# Fitting an antibody to a DUF2171 protein

The surface this antibody covers combines exposed strand backbone, a helical patch rich in aromatic side chains and a glycine-rich loop, with charged residues scattered among them. It belongs to a DUF2171 domain-containing protein from Gammaproteobacteria.

Target sequence: MNYIDGQTAMVGDEVLIDGRHKGIVVACIDSGQYTAQYPQSEWAYLVEGTLIDTDFGGLIHYKNSANESIALVKRGVNL

Starting antibody variable domains: VH: EVTLKESGPALVKPTQTLTLTCTFSGFSLPNIIESFGWIRQPPGKALEWLANILENDQKRYNPSLKNRLTISKDTSKNQVVLTMTNMDPVDTATYYCARVFGTYVDVWGQGTMVTVSS VL: DIQMTQSPSSLSASVGDRVTITCLASEDLSSKLAWYQQKPGKAPKLLIYAASSLQSGVPSRFSGSGSGTDYTLTISSLQPEDFATYYCQQGLRPNWTFGGGTKVEIK

Predicted structure:
């Protein structure tokens, strides 16, 4: 997923969804970015899109076309 | 408002193949990859996830049943189909169609009872 | 697979009682847990998702709490329509697993 501003979504990104709901990017399926909590072996079968841990619906699998609804607020620290 | 309704045989003999069809109505969520699946419940027992199919046609099966299950969809008919081979009396259960939002089931079908006996 | 252990397996309670049901996971779920209500002969109904978020249309007497491996469903004042079986479900790993259920009966 590329945000509207052209930046590529990365694990750890803080995002704002629909202008009001907070989320954390926890896996970027398209670019092959995963974490220990969301490992490739379990989640790569999704093939595309972005997993976001949201404050309104828990873990949600977004389409790449959802980029108009999702804005980058802050890059996460790589730890 | 999404609704789901299961249809298929209520009685199956051992070794036969079960085919269940779920017909859904309502609108897909435009920004989210939607998923439909099947969950069963033997009488008086816990729920067991079987399979799900994503809007993009990717599929996932319960590993313990993987070799017996096939899930497919027909978007022109708003249908999701489960096929389960080599049925055994232990497979007697109520089978539910499910719509998955995120990782949780937000809409359940009414369920269909499948009995496996000679 | 993540093992889900519910307790108690059944309980008897009166209208107006506070009821607490627990769910233990074999690993940290990071609050990726749901609670379902099932009445006899009916399909389950989602009550709580993400450990503590109340599904639309669910009465506020239902609440979820917990973190890590330990989660709790609470009914603050039991009503006649709440006599049912309750299931937890982990939503962390794609091979979703359910607890064995807790039957709440009228006494």
């Amino acid at each position: 997923m590329n945000y509207i501003d052209g930046q590529t979504a990365m694990v750890g990104d803080e995002v704002l969804i629909d202008g009001r709901h907070k989320g954390i990017v926890v896996a970027c399926i398209d670019s092959g970015q995963y974490t220990a909590q969301y490992p490739q072996s379990e989640w790569a079968y999704l093939v595309e899109g972005t997993l976001i841990d949201t404050d309104f619906g828990g873990l949600i699998h977004y389409k790449n076309s959802a980029n108009e609804s999702i804005a980058l607020v802050k890059r996460g620290v790589n730890l | 408002e999404v609704t789901l309704k299961e249809s298929g045989p209520a009685l199956v003999k051992p070794t036969q193949t079960l085919t269940l069809t779920c017909t859904f109505s309502g609108f897909s969520l435009p920004n989210i990859i939607e998923s439909f699946g099947w969950i069963r419940q033997p009488p008086g027992k816990a729920l067991e996830w079987l399979a799900n199919i994503l809007e993009n046609d990717q599929k996932r099966y319960n590993p313990s049943l993987k070799n017996r299950l096939t899930i497919s969809k027909d978007t022109s008919k708003n249908q999701v189909v489960l096929t389960m081979t080599n049925m055994d009396p232990v497979d007697t259960a109520t089978y539910y169609c499910a719509r998955v939002f995120g990782t949780y089931v937000d809409v359940w079908g009414q369920g269909t009872m499948v009995t496996v006996s000679s | 697979d993540i093992q889900m252990t519910q307790s108690p397996s059944s309980l008897s309670a009166s209208v107006g009682d506070r009821v607490t049901i627990t769910c233990l996971a074999s690993e940290d779920l990071s609050s990726k847990l749901a609670w379902y209500q099932q009445k006899p002969g009916k399909a389950p109904k989602l009550l709580i998702y993400a450990a503590s978020s109340l599904q639309s249309g669910v009465p506020s007497r239902f609440s979820g709490s917990g973190s890590g491996t330990d989660y709790t469903l609470t009914i603050s004042s039991l009503q006649p329509e709440d006599f049912a079986t309750y299931y937890c479900q982990q939503g962390l790993r794609p091979n979703w697993t359910f607890g064995g259920g807790t039957k709440v009966e009228i006494k």

Every structure and outcome here comes from computation, not from experiment. Antibody residues are marked heavy or light and numbered sequentially along each chain. Each mutant is built from, and compared with, the best design so far, called the reference.

## The strands and the helical patch

What happens with heavy Asn31→Pro and heavy Gly102→Asp?

Prediction: binding is much weaker, and no reliable pose emerges. Heavy Asn31 hydrogen-bonds to target Ser69 and, backbone to backbone, to target Lys63. Proline may disturb that pairing, while aspartate brings charge near the target's nonpolar Leu59 and Ile60.

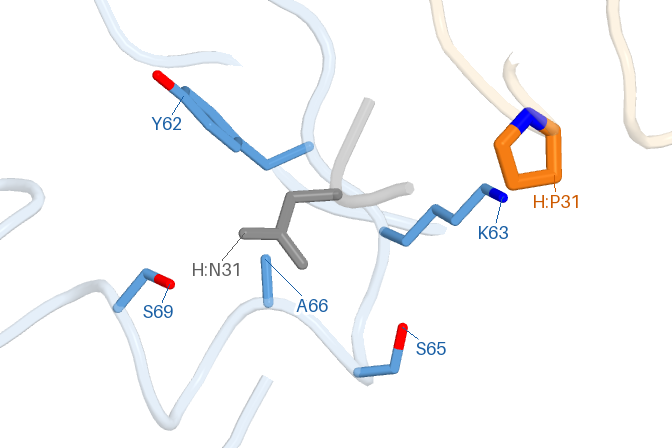
Heavy Asn31→Pro overlaid on the reference pose, with the old side chain gray, the new one orange and target residues, including Lys63 and Ser69, blue. In every panel, a dashed line is a polar contact in that particular model; the text goes by what most predictions agree on, which may be fewer bonds.

How do heavy Pro30→Ile and light Pro94→Lys fare?

Prediction: they weaken binding and leave the pose uncertain. Heavy Pro30 only grazes the target, but light Pro94 nestles against target Glu42, Trp43 and Tyr45, where a compact ring may fit better than a flexible lysine.

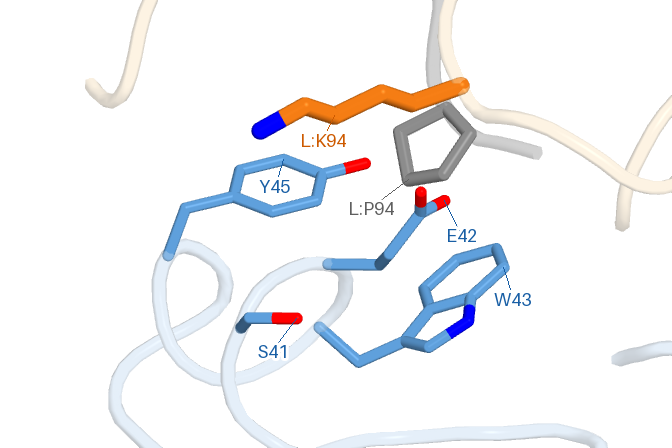
Light Pro94→Lys beside target Glu42, Trp43 and Tyr45.

What about heavy Gln58→Arg with light Arg93→Ser?

Prediction: weaker binding, without a dependable pose. Heavy Gln58 rests on target Val47, while light Arg93 bonds to the backbone of target Gln37 and forms a salt bridge with Glu42. Serine lacks the reach and charge to do likewise.

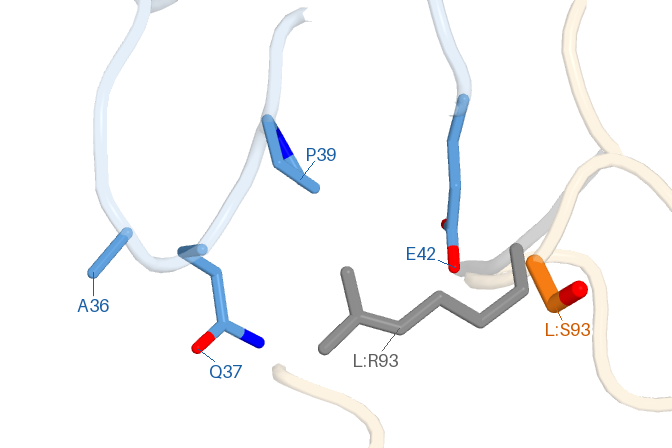
Light Arg93→Ser overlaid on the reference pose near target Gln37 and Glu42.

What follows from heavy Ile32→Val and heavy Glu55→Tyr?

Prediction: binding weakens. The new contacts are uncertain, but valine shortens a side chain lying against target Ile60 and Tyr62, and tyrosine cannot keep the glutamate's salt bridge to target Lys63.

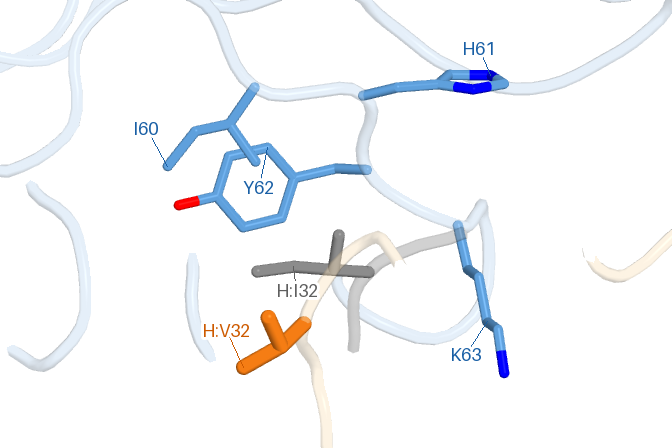
Heavy Ile32→Val overlaid on the reference pose near target Ile60 and Tyr62.

And heavy Arg60→Lys with heavy Gly102→Arg?

Prediction: this mutant binds more weakly and cannot be placed reliably. Lysine lacks the flat end group of arginine, which leans on target Tyr45. The new arginine may also crowd target Leu59 and Ile60.

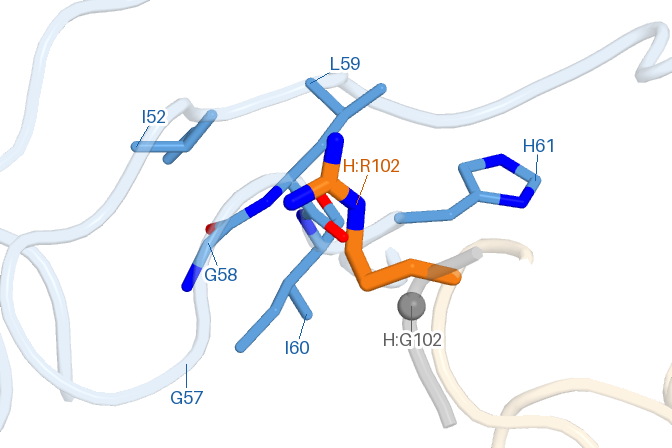
Heavy Gly102→Arg overlaid on the reference pose near target Leu59 and Ile60.

What do heavy Ile33→Asp and heavy Phe101→Val do?

Prediction: binding is weaker, with the pose in doubt. Heavy Ile33 pairs backbones with target His61 and touches Glu48 and Lys63, so aspartate may be repelled by that glutamate. Valine offers target Ile60 less surface than phenylalanine does.

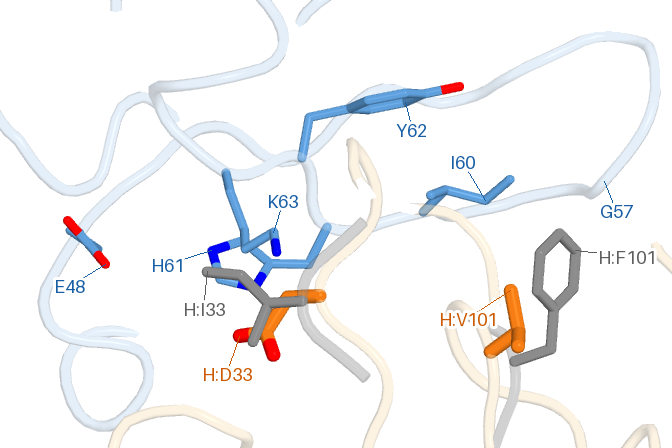
Heavy Ile33→Asp and Phe101→Val with target Glu48, Ile60 and His61.

How about heavy Ile32→Asp plus light Ser30→Thr?

Prediction: weaker binding and an unsettled pose. Aspartate probably suits target Ile60 and Tyr62 poorly. Threonine retains a hydroxyl, though whether it keeps serine's hydrogen bond to target Gln37 is unknown.

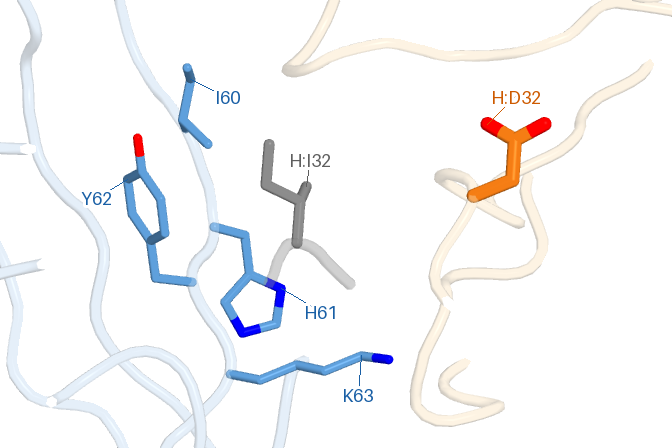
Heavy Ile32→Asp overlaid on the reference pose near target Ile60 and Tyr62.

## Around target Leu59 and the glycine-rich loop

What comes of light Lys32→Asn and light Trp96→Arg?

Prediction: binding is stronger, and this mutant replaces the starting design as the reference. Light position 32 trades a salt bridge to target Asp53 and contact with Leu59 for a hydrogen bond to Tyr38. Light Arg96 brushes target Tyr45, whereas tryptophan has no lasting contact.

Elsewhere, hydrogen bonds appear from heavy Arg60 to the backbone of target Glu42, and from the backbone of light Asp28 to target Gln37. The benefit may therefore be partly indirect, and neither replacement can claim it alone.

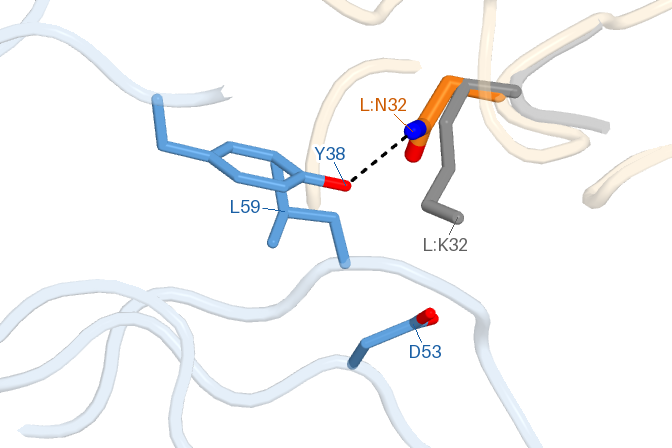
Light Lys32→Asn among target Tyr38, Asp53 and Leu59.

Where do heavy Phe101→Gln and light Asn32→Leu lead?

Prediction: to much weaker binding, with no trustworthy pose. Glutamine removes an aromatic ring from target Ile60, and leucine's side chain cannot hydrogen-bond to target Tyr38.

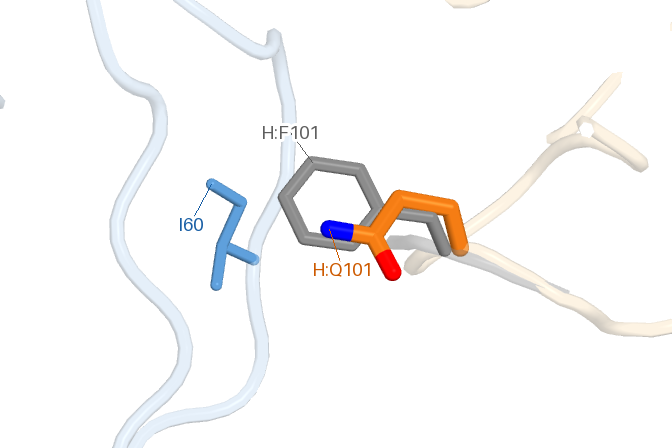
Heavy Phe101→Gln overlaid on the reference pose beside target Ile60.

What about heavy Thr103→Ser with light Asn32→Lys?

Prediction: the pair strengthens binding and enters the reference. Where threonine simply rests on target Leu59, heavy Ser103 hydrogen-bonds to that residue's backbone and pairs backbones with target Gly57. Heavy Phe101 gains contact with target Phe56 and Gly57, and heavy Tyr104 also reaches that glycine.

The restored light Lys32 gives up the bond to target Tyr38, regains the Asp53 salt bridge and lies along Gly58 and Leu59. Light Asp28 and Tyr49 lose their hydrogen bonds, but a closer heavy-chain fit to the loop may help compensate.

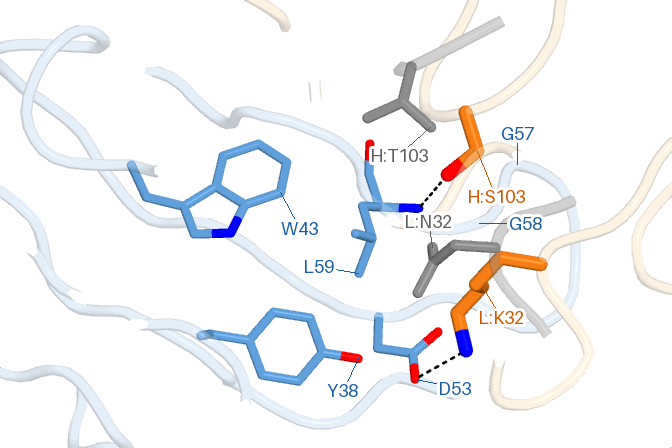
Light Asn32→Lys and heavy Thr103→Ser with target Asp53, Gly57 and Leu59.

How do heavy Ile32→Asp and heavy Gly102→His fare?

Prediction: binding is far weaker, and the pose is unresolved. Charge again replaces nonpolar contact with target Ile60 and Tyr62, while histidine may not fit where glycine skims target Gly57, Leu59 and Ile60.

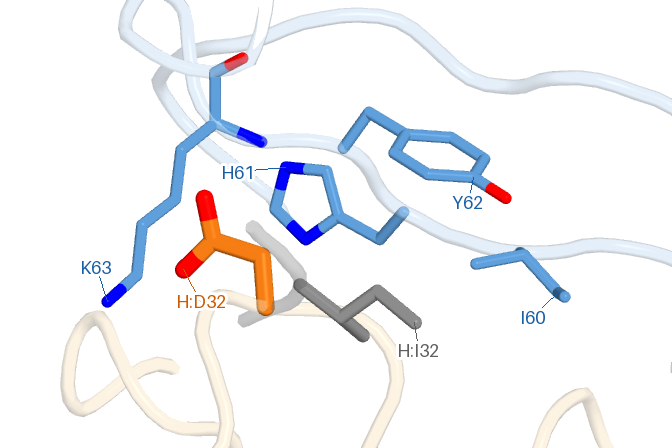
Heavy Ile32→Asp overlaid on the reference pose beside target Ile60 through Lys63.

What is the effect of light Leu29→Ile and light Ser31→Asn?

Prediction: much weaker binding. Neither position touches the target steadily, before or after. Light Lys32 loses target Gly58, while light Tyr49 gains a hydrogen bond and light Leu92 a contact. These shifts do not explain so large a drop.

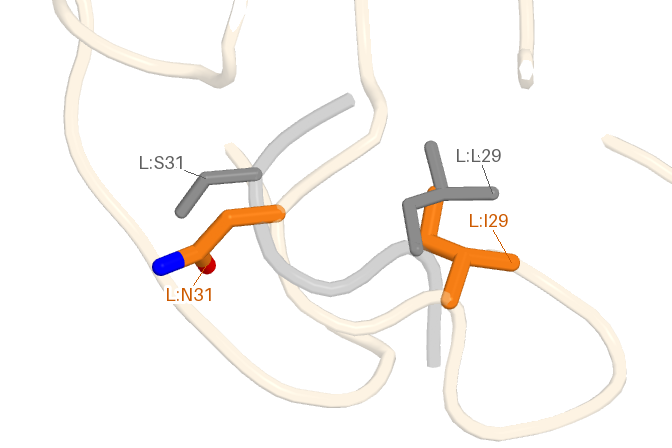
Light Leu29→Ile and Ser31→Asn, with no target residue near enough to show.

And heavy Phe101→Gln with light Lys32→Leu?

Prediction: binding weakens sharply, leaving no clear pose. The mutant gives up both the ring covering target Phe56, Gly57 and Ile60 and the charge paired with target Asp53. Either loss could matter.

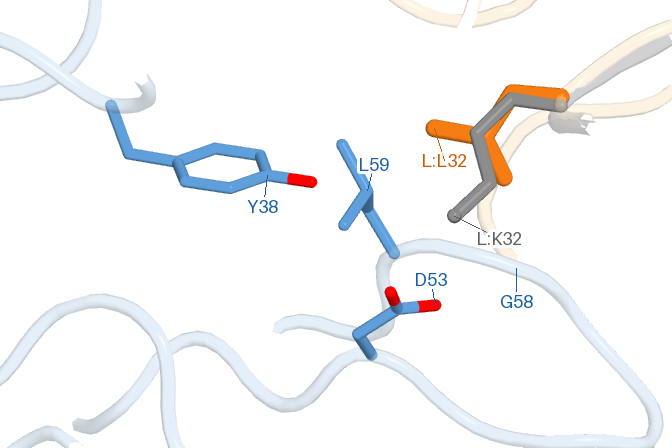
Light Lys32→Leu overlaid on the reference pose near target Asp53 and Leu59.

What do heavy Leu29→Val and heavy Tyr104→His bring?

Prediction: far weaker binding. Valine loses leucine's faint touch on target Lys63. Tyrosine covers target Gly57 and Gly58, but histidine only grazes the first. Heavy Ser103 also loses both hydrogen bonds and heavy Phe101 leaves target Phe56, suggesting that these loop contacts depend on one another.

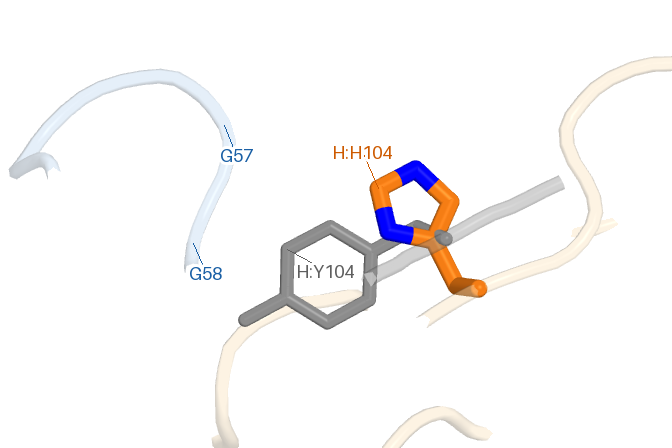
Heavy Tyr104→His beside target Gly57 and Gly58.

What happens with heavy Leu54→Val and heavy Ser103→Leu?

Prediction: binding comes out weaker. Valine keeps the contact with target Leu46. Heavy Leu103 meets target Trp43 and Leu59 but forfeits serine's hydrogen bonds, and heavy Phe101 and Tyr104 lose target Gly57. New contacts here and elsewhere apparently cannot make up for the looser hold on the loop.

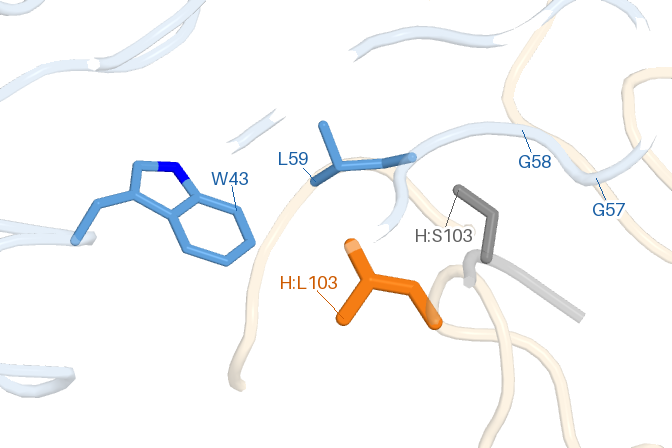
Heavy Ser103→Leu with target Trp43, Gly57 and Leu59.

## The flanks of the interface

How do heavy Asn31→Asp and heavy Ser35→Gln fare?

Prediction: binding grows stronger, and both replacements join the reference. Heavy Asp31 keeps asparagine's contacts with target Lys63, Ala66 and Ser69 and adds one with Tyr62, despite the like charge of target Asp18 nearby. Heavy position 35 has no stable target contact either way, but could help by shaping the antibody. The two effects cannot be separated.

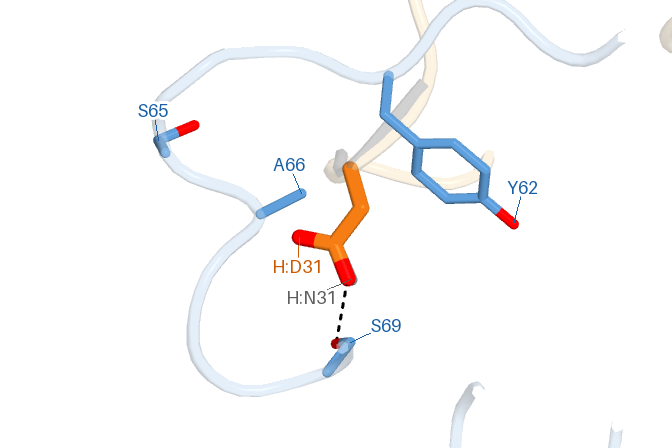
Heavy Asn31→Asp among target Tyr62, Ala66 and Ser69.

What about heavy Arg60→Ser with light Leu92→Phe?

Prediction: this mutant binds much more weakly. Serine still touches target Tyr45 but loses arginine's salt bridge and hydrogen bond to Glu42. Heavy Ile33 and Leu54 also lose target Glu48 and Leu46, respectively. Phenylalanine keeps target Tyr38 and adds Gln37 without rescuing the pair.

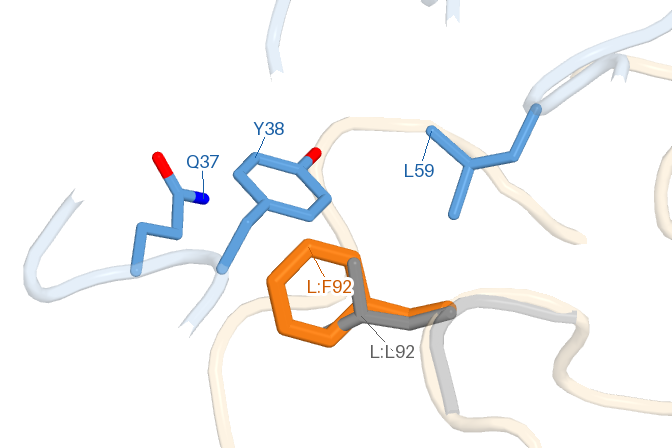
Light Leu92→Phe beside target Gln37 and Tyr38.

What follows from heavy Asn56→Trp and heavy Arg60→Lys?

Prediction: binding is much weaker. Tryptophan exchanges hydrogen bonds to target Glu48 and the Leu46 backbone for packing against Glu48 and Lys63. Lysine keeps target Tyr45 but loses both links to Glu42, hinting that positive charge alone is not enough to hold it.

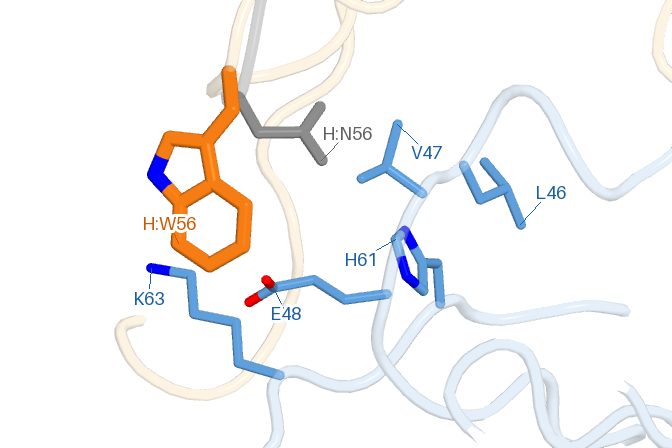
Heavy Asn56→Trp with target Leu46, Glu48 and Lys63.

## The whole interface

The best design carries heavy Asn31→Asp, Ser35→Gln and Thr103→Ser, plus light Trp96→Arg. Its predicted binding is much stronger than the starting design's, and its interface is modelled with confidence.

Final sequence: VH: EVTLKESGPALVKPTQTLTLTCTFSGFSLPDIIEQFGWIRQPPGKALEWLANILENDQKRYNPSLKNRLTISKDTSKNQVVLTMTNMDPVDTATYYCARVFGSYVDVWGQGTMVTVSS VL: DIQMTQSPSSLSASVGDRVTITCLASEDLSSKLAWYQQKPGKAPKLLIYAASSLQSGVPSRFSGSGSGTDYTLTISSLQPEDFATYYCQQGLRPNRTFGGGTKVEIK

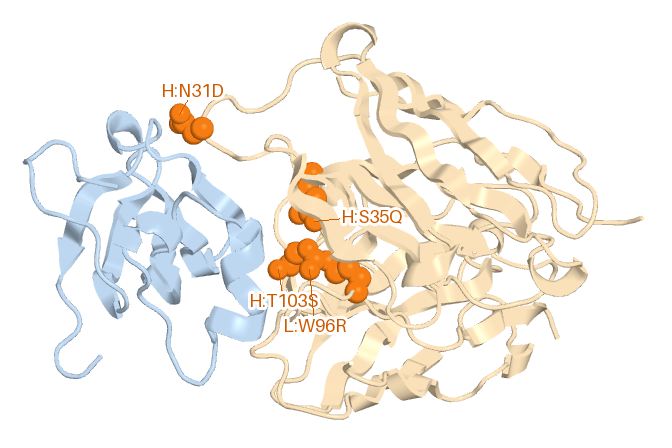
The final complex, with the target pale blue, the antibody pale orange and side chains that differ from the start as orange spheres.

Along the target's strand, the predictions favor backbone pairing with His61 and Lys63, made by heavy Ile33 and a small polar residue such as heavy Asp31. Between these, heavy Ile32 supplies nonpolar packing, while heavy Glu55 meets the lysine's charge.

At the glycine-rich loop, they favor aromatic heavy Phe101 and Tyr104 flanking tiny Gly102 and hydrogen-bonding Ser103, with light Lys32 facing target Asp53. Around the helical patch, they favor heavy Arg60 for target Glu42, heavy Asn56 for hydrogen bonds and compact light Pro94 against the aromatic rings.

Because replacements come in pairs, these preferences are inferences. The patterns to avoid are proline at heavy 31, charge in place of the strand-facing isoleucines, bulk at heavy 102, and trading hydrogen bonds or salt bridges for larger nonpolar side chains.